Biochemist: The binder covers a surface of strands and loops, edged by a helix, on a YbjN domain-containing protein from a Cyclobacteriaceae bacterium.

The target is: MKVVEIVKAYAESIEAKYSSYDETKAAVIVPIGQHRHQTVLAELRNINGVPYISLTSKISNKEAIKDKDIYERQKNLLFGKLVIEKDYLEIRAYLENTMSHDLIKEVFNEIAAFADIYEKKYTGKDIF

The starting minibinder, 63 residues long, is: MSLKEKIEKIEELYEEVSSKVSEVLEQLRSGEGESEEEIEDQLDIIVSRIRAFEWEAKKILNQ

Backbone model:
Amino acid sequence: MKVVEIVKAYAESIEAKYSSYDETKAAVIVPIGQHRHQTVLAELRNINGVPYISLTSKISNKEAIKDKDIYERQKNLLFGKLVIEKDYLEIRAYLENTMSHDLIKEVFNEIAAFADIYEKKYTGKDIF
Amino acid sequence: MSLKEKIEKIEELYEEVSSKVSEVLEQLRSGEGESEEEIEDQLDIIVSRIRAFEWEAKKILNQ
């Protein structure tokens, strides 16, 4: 499962722009509507010696959400998990190499849509 | 597709998912949870596999 090929396939299916940073990282700029966009980053990660592809999208700085809000926001997500990475609140999901093309698309759609919803909620902006 | 055929497909899917969950569980046992972050990531992967099964099974039932 190659990161760039996964991102390219999704981006083409929604007629969106994508870019490749290297063999391990690629991003798609997902059009949300109402002139809003949300970037989803795909990254090859090694977890206990096993490679996985993670999808992430930034919501805000980490201070924007409280623990109780995380629980309520987490309940809307089927595949994604709210996480704090360095200084940012993000939604992250892992792709499985056995997932169908349709399921992978659904995961991308969820991450982009909810990261944008939460970004708008907590920042009022469209920077990520 | 008959209900019997749908159930058979879901059973095949379950066997694949069960095998993949077992792979992650073995990684957890052999690594003794190398770090708290790595353990959480592996648990997230298990949850992802279970949620993927739910999604695909519902799709089969609706065919």
């Amino acid at each position: 499962m190659k990161v760039v090929e996964i991102v390219k396939a999704y981006a083409e299916s929604i007629e969106a722009k994508y870019s490749s940073y290297d063999e391990t990282k690629a991003a798609v700029i997902v059009p949300i509507g109402q002139h809003r966009h949300q970037t989803v980053l795909a990254e090859l990660r090694n977890i206990n010696g096993v490679p996985y592809i993670s999808l992430t999208s930034k919501i805000s700085n980490k201070e924007a959400i409280k623990d109780k809000d995380i629980y309520e926001r987490q309940k809307n997500l089927l595949f994604g998990k709210l996480v704090i990475e360095k200084d940012y609140l993000e939604i992250r999901a892992y792709l499985e190499n056995t997932m169908s093309h349709d399921l992978i698309k659904e995961v991308f759609n969820e991450i982009a849509a909810f990261a944008d919803i939460y970004e708008k909620k907590y920042t009022g902006k469209d920077i990520f | 597709m008959s209900l019997k055929e749908k159930i058979e497909k879901i059973e095949e899917l379950y066997e694949e998912v069960s095998s993949k969950v077992s792979e992650v569980l073995e990684q957890l046992r052999s690594g003794e949870g190398e770090s708290e972050e790595e353990i959480e990531d592996q648990l997230d992967i298990i949850v992802s596999r279970i949620r993927a099964f739910e999604w695909e099974a519902k799709k089969i039932l609706n065919q």

How should I read the outcomes?

Structural biologist: Structures and outcomes alike are a model's predictions, not laboratory measurements. Each variant alters the running best binder and is compared with it.

Biochemist: What do Ile45→Leu and Arg51→Lys do?

Structural biologist: In the binder's second helix, Ile45 rests on target Tyr52 and Tyr94, while Arg51 touches target Leu78 and Phe79, hydrogen-bonding to the former's backbone. The variant ranks better and becomes the running best. Leucine keeps both tyrosines and lysine keeps Phe79. Packing may improve, but neither substitution is tested alone.

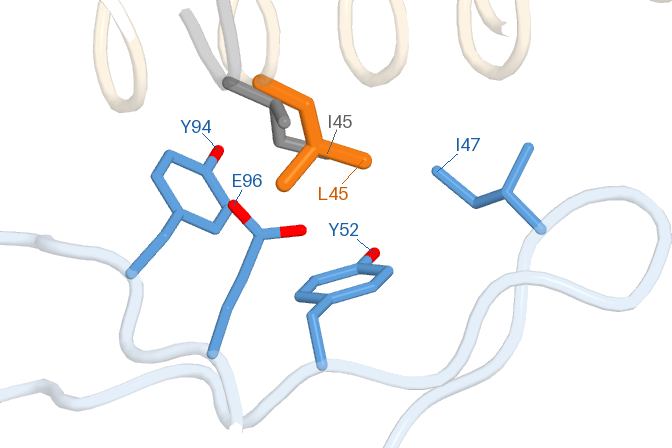
Ile45→Leu, old side chain gray and new orange, with target Tyr52 and Tyr94 in blue. Throughout, dashed lines are the polar contacts of just the one model drawn; the text follows the consensus of the predictions, so the two can differ.

Biochemist: And Asp41→His with Asp44→Ser?

Structural biologist: On the same helix, Asp41 touches target Ile47; Asp44 salt-bridges target Lys81 and hydrogen-bonds to Tyr94. The calculation strongly disfavors the pair and cannot place the binder reliably. Losing Asp44's carboxylate is a plausible cause.

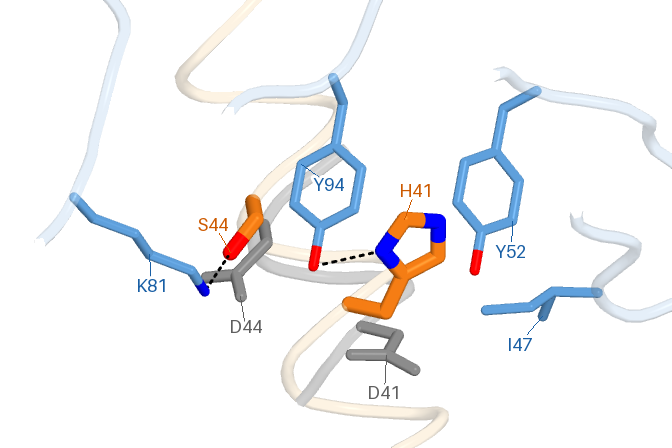
Asp41→His and Asp44→Ser with target Ile47, Lys81 and Tyr94.

Biochemist: What about Glu38→Asp and Lys59→Arg?

Structural biologist: At opposite ends of that helix, Glu38 grazes target Ile47 and Lys59 pairs with target Asp102. The ranking hardly moves, so neither is kept. Both preserve charge, and arginine retains the salt bridge.

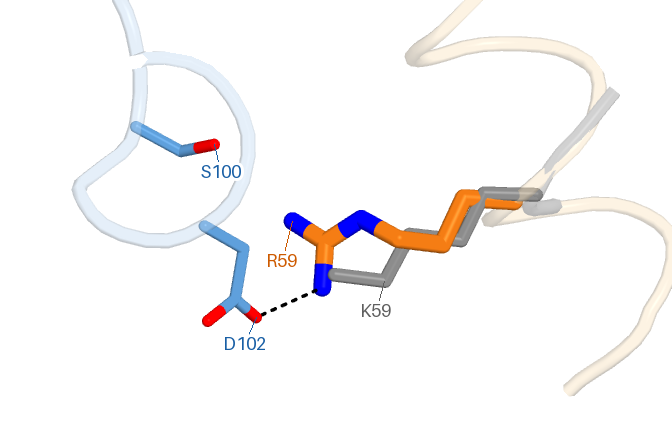
Lys59→Arg with target Ser100 and Asp102.

Biochemist: Suppose Asp41→His, Gln42→Leu and Lys59→Arg come together?

Structural biologist: Asp41 and Gln42 both lie against target Ile47, and Lys59 bridges to target Asp102. This combination is favored and carried forward. His41 adds target Arg92 and a hydrogen bond to Tyr94, while Leu42 spans target Ile47 and Val50. Since Arg59 made little difference earlier, better coverage of this largely hydrophobic patch is the likelier explanation.

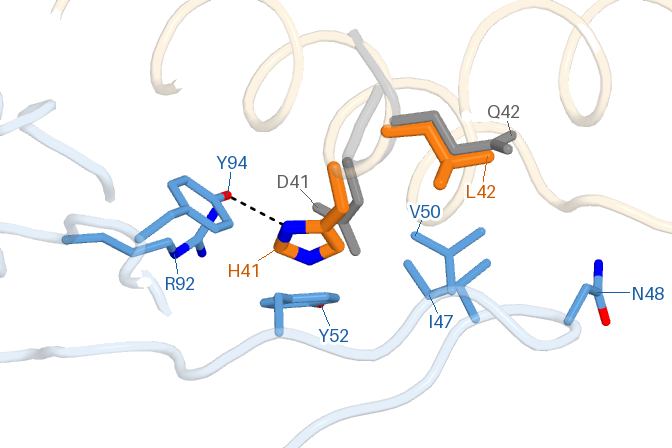
Asp41→His and Gln42→Leu with target Ile47, Val50, Arg92 and Tyr94.

Biochemist: How does Glu34→Leu fare?

Structural biologist: Glu34, in the binder's loop, hydrogen-bonds to target Asn48. Leucine ranks better and joins the running best. It packs against Asn48, which now hydrogen-bonds to binder Gln27, so the target residue may benefit from both cover and a polar partner.

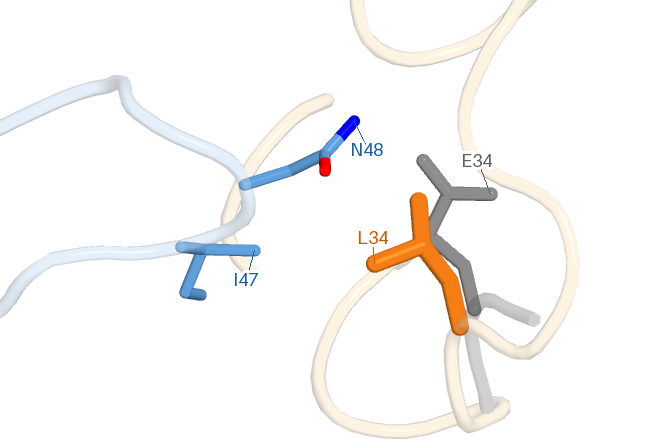
Glu34→Leu with target Ile47 and Asn48.

Biochemist: And Glu38→Leu with Lys51→Val?

Structural biologist: Glu38 leans on target Ile47; Lys51 meets target Phe79 and hydrogen-bonds to Leu78's backbone. This ranks far worse, with no dependable pose. Valine cannot make that bond and suits helices poorly, though either substitution could be responsible.

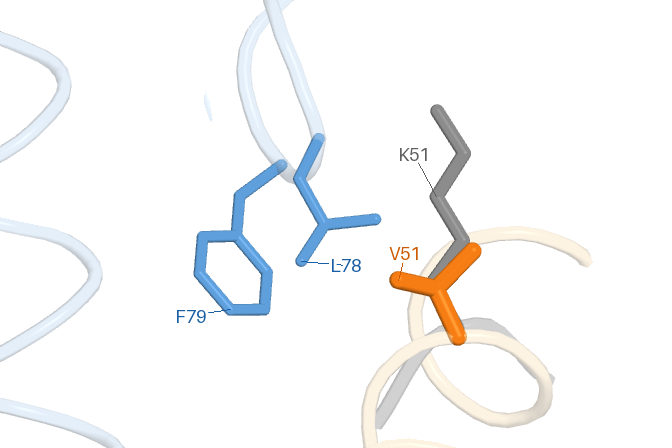
Lys51→Val with target Leu78 and Phe79.

Biochemist: What does Glu38→Asp do alone?

Structural biologist: It shortens the side chain touching target Ile47. The result is about level, and Glu38 stays. Aspartate still reaches Ile47, suggesting that length matters little here.

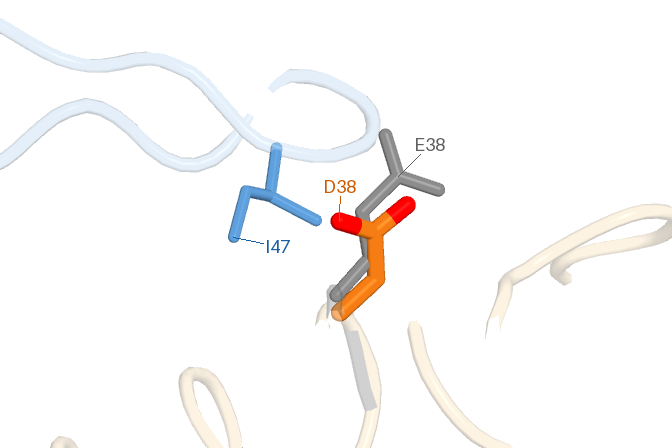
Glu38→Asp with target Ile47.

Biochemist: And Ile10→Leu alongside Glu38→Asp?

Structural biologist: Ile10, in the first helix, has no lasting target contact; Glu38 has target Ile47. Again the ranking is similar and nothing is kept. Leu10 stays out of the interface, and new polar contacts elsewhere bring no evident benefit.

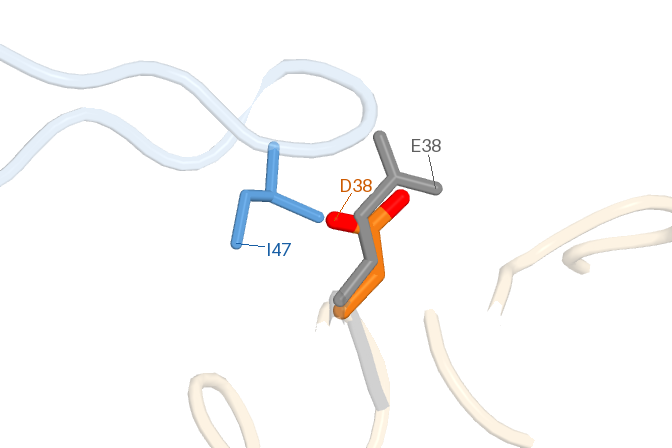
Glu38→Asp beside target Ile47.

Biochemist: What of Lys4→Glu, Ser30→Glu and Glu38→Asp?

Structural biologist: In the first helix, Lys4 lacks a steady partner and Ser30 brushes target Asn48; Glu38 sits as before. The calculation is indifferent, leaving the running best unchanged. Neither new glutamate engages the target, which probably explains it.

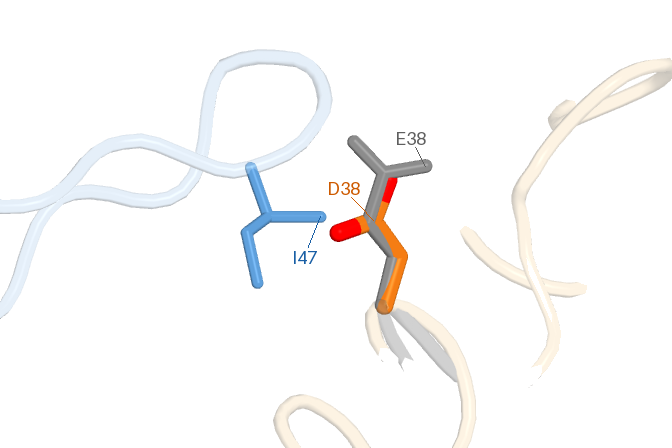
Glu38→Asp and the target's Ile47.

Biochemist: How about Glu38→Asp, Asp44→Ser and Arg49→Val?

Structural biologist: Glu38 touches target Ile47, Asp44 now engages target Lys81, Arg92 and Tyr94, and Arg49 salt-bridges target Glu96. The trio is heavily disfavored, and its placement is uncertain. Asp38 alone is neutral, so suspicion falls on the other two, especially the recurring Ser44.

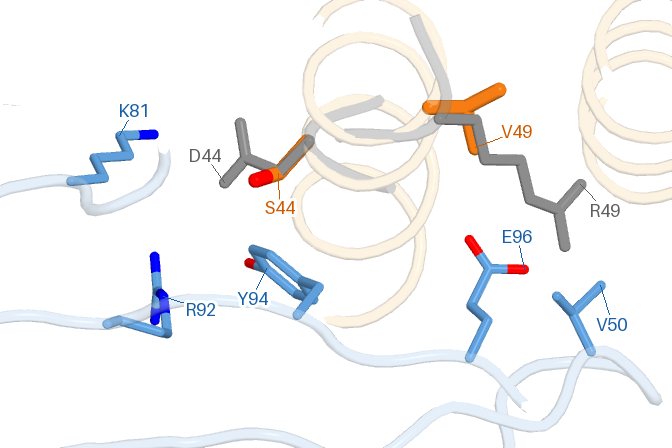
Asp44→Ser and Arg49→Val, overlaid on the earlier pose, with target Lys81, Arg92, Tyr94 and Glu96.

Biochemist: And Glu38→Lys?

Structural biologist: That reverses the charge beside target Ile47. It ranks worse. Lysine still touches Ile47, so the local contact doesn't explain it, although aspartate's neutral result hints that negative charge is preferred.

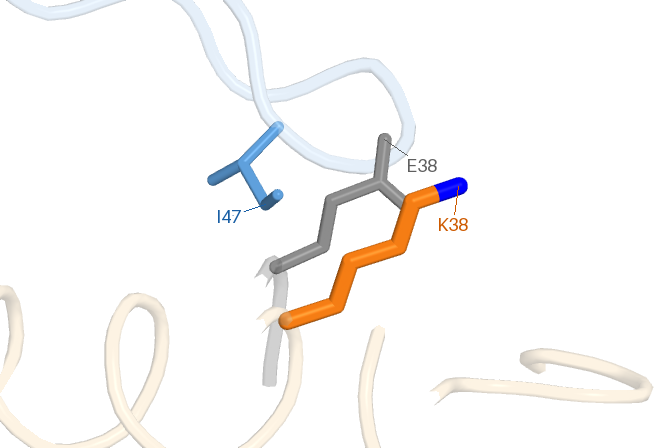
Glu38→Lys with target Ile47.

Biochemist: What happens with Lys9→Arg, Asp44→Ser and Ser48→Gly?

Structural biologist: Lys9 has no stable target partner, Asp44 holds its polar network, and binder Ser48 hydrogen-bonds to target Tyr94's backbone. The variant ranks far worse, without a trustworthy pose. Glycine may loosen the helix, but Ser44 is again the common factor.

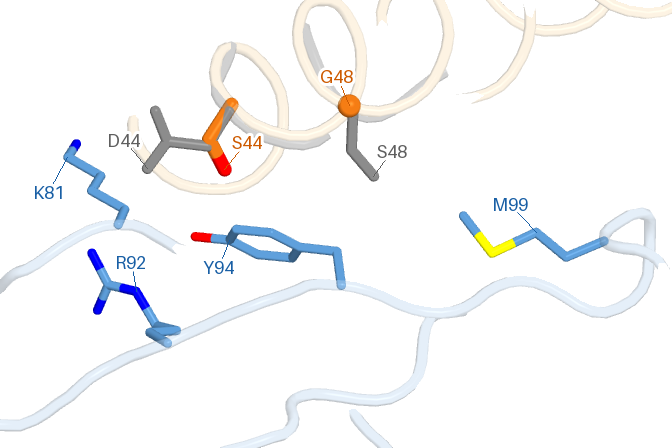
Asp44→Ser and Ser48→Gly, overlaid on the earlier pose, with target Lys81, Arg92 and Tyr94.

Biochemist: And Leu34→Met with Glu56→Asp?

Structural biologist: Leu34 covers target Asn48, and Glu56, late in the second helix, hydrogen-bonds to target Ser100. The calculation strongly disfavors them and settles on no clear arrangement. Aspartate is a poorer helix former and methionine is more flexible than leucine, but the cause is unresolved.

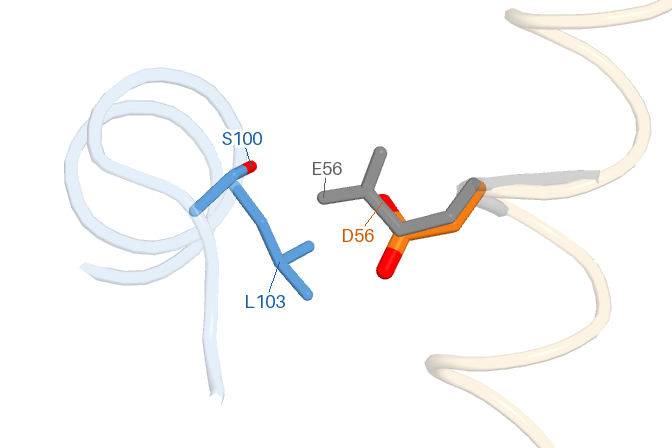
Glu56→Asp, overlaid on the earlier pose, with target Ser100 and Leu103.

Biochemist: What about Ser30→Glu and Arg49→Val?

Structural biologist: Ser30 skims target Asn48, and Arg49 pairs with target Glu96. This variant ranks better and takes over as the running best. Glu30 remains peripheral. Val49 touches Glu96 without the salt bridge, while binder Lys20 gains contacts with target Glu96 and Asn97, perhaps because valine leaves room. Tolerance of valine here further implicates Ser44 in the earlier trio.

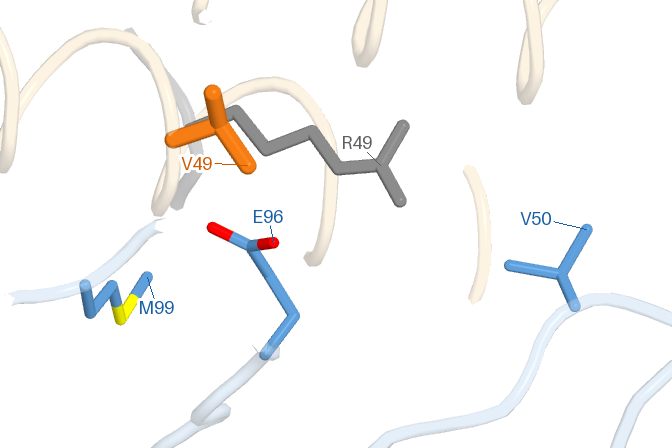
Arg49→Val with target Val50, Glu96 and Met99.

Biochemist: How do Glu30→Gln, His41→Tyr and Lys51→Ile fare?

Structural biologist: Glu30 scarcely reaches target Asn48, while His41 and Lys51 hydrogen-bond to target Tyr94 and Leu78's backbone, respectively. The set is disfavored. Tyrosine and isoleucine maintain packing but lose both hydrogen bonds, which may be the cost.

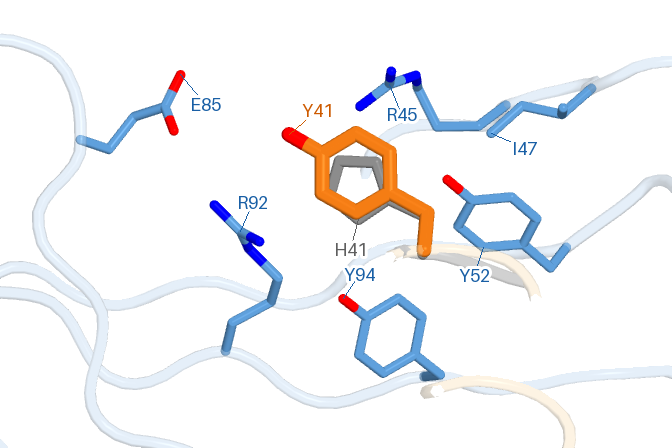
His41→Tyr with target Ile47, Arg92 and Tyr94.

Biochemist: And Glu56→Met?

Structural biologist: Glu56 hydrogen-bonds to target Ser100. Methionine ranks about equally and isn't adopted. The pose shifts, putting it against target Leu77 and Phe114, so hydrophobic contact may offset the lost bond.

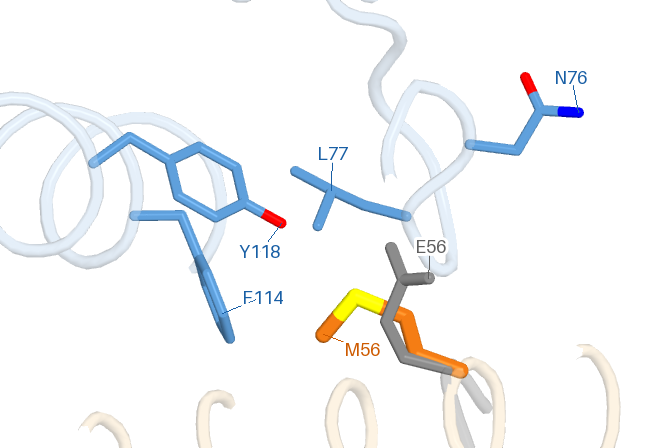
Glu56→Met, with the old binder overlaid on the new pose, near target Leu77 and Phe114.

Biochemist: What do Asp44→Tyr, Val49→Phe and Ala52→Phe do?

Structural biologist: Asp44 engages target Lys81 and Tyr94, Val49 touches target Glu96, and Ala52 touches target Met99. Together the substitutions rank far worse. The rings do find contacts, including target Phe79, Met99 and Leu103, but position 44's salt bridge disappears. That loss, or crowding, could outweigh the added packing.

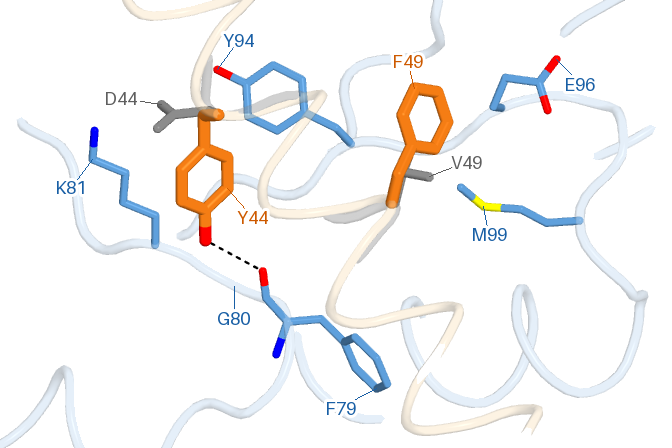
Asp44→Tyr and Val49→Phe with target Phe79, Lys81, Tyr94, Glu96 and Met99.

Biochemist: And Leu42→Met with Arg59→His?

Structural biologist: Leu42 sits on target Ile47 and Val50; Arg59 salt-bridges target Asp102. The pair is sharply disfavored, and no reliable complex emerges. Histidine, shorter and mostly neutral, probably cannot sustain that bridge, though methionine may contribute.

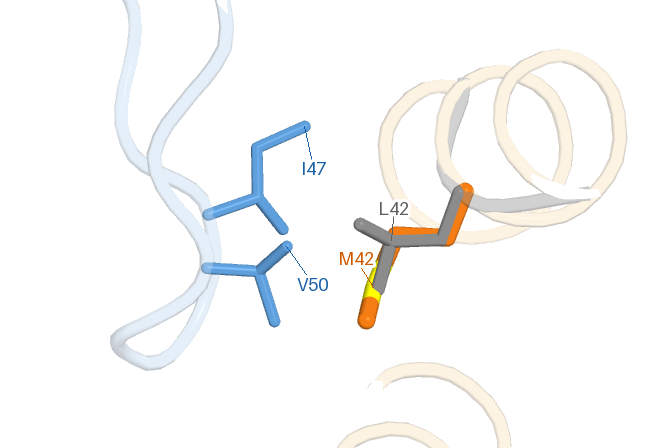
Leu42→Met, overlaid on the earlier pose, with target Ile47 and Val50.

Biochemist: Which design is best overall?

Structural biologist: The one carrying Ser30→Glu, Glu34→Leu, Asp41→His, Gln42→Leu, Ile45→Leu, Arg49→Val, Arg51→Lys and Lys59→Arg. It ranks far better than the start, with a confidently predicted interface.

Its sequence is: MSLKEKIEKIEELYEEVSSKVSEVLEQLREGEGLSEEEIEHLLDLIVSVIKAFEWEAKRILNQ

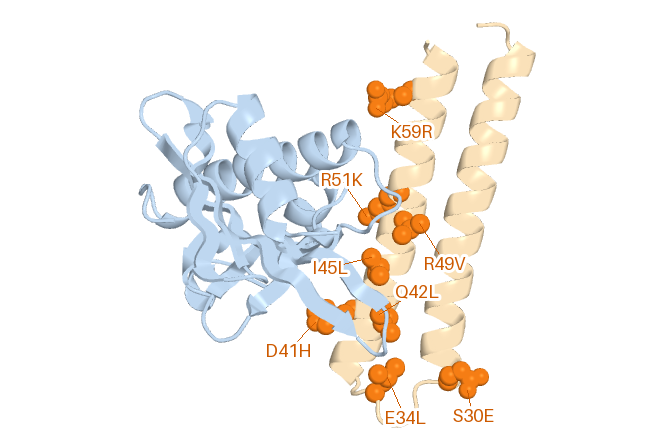
The final complex, target pale blue and binder pale orange, with substituted side chains as orange spheres.

Biochemist: So what does this target want from a binder?

Structural biologist: The predictions favor a helix mixing polar anchors with moderately sized hydrophobic side chains. At its center, binder Asp44 pairs with target Lys81 and, like binder His41, hydrogen-bonds to target Tyr94. Leucines at binder positions 34, 42 and 45 cover target Asn48, Ile47, Val50 and Tyr52, and valine fits at 49. Only Leu34's benefit is shown in isolation.

Farther along, the favored design has Lys51 reaching target Leu78's backbone, a positive residue at 59 facing target Asp102, and Trp55, never varied, against target Phe79 and Leu103.

The predictions argue against lysine at binder position 38 and against replacing Asp44, since every variant lacking it ranks far worse, albeit always with other substitutions. More tentatively, they discourage valine or isoleucine at 51 and trading polar anchors for aromatic bulk.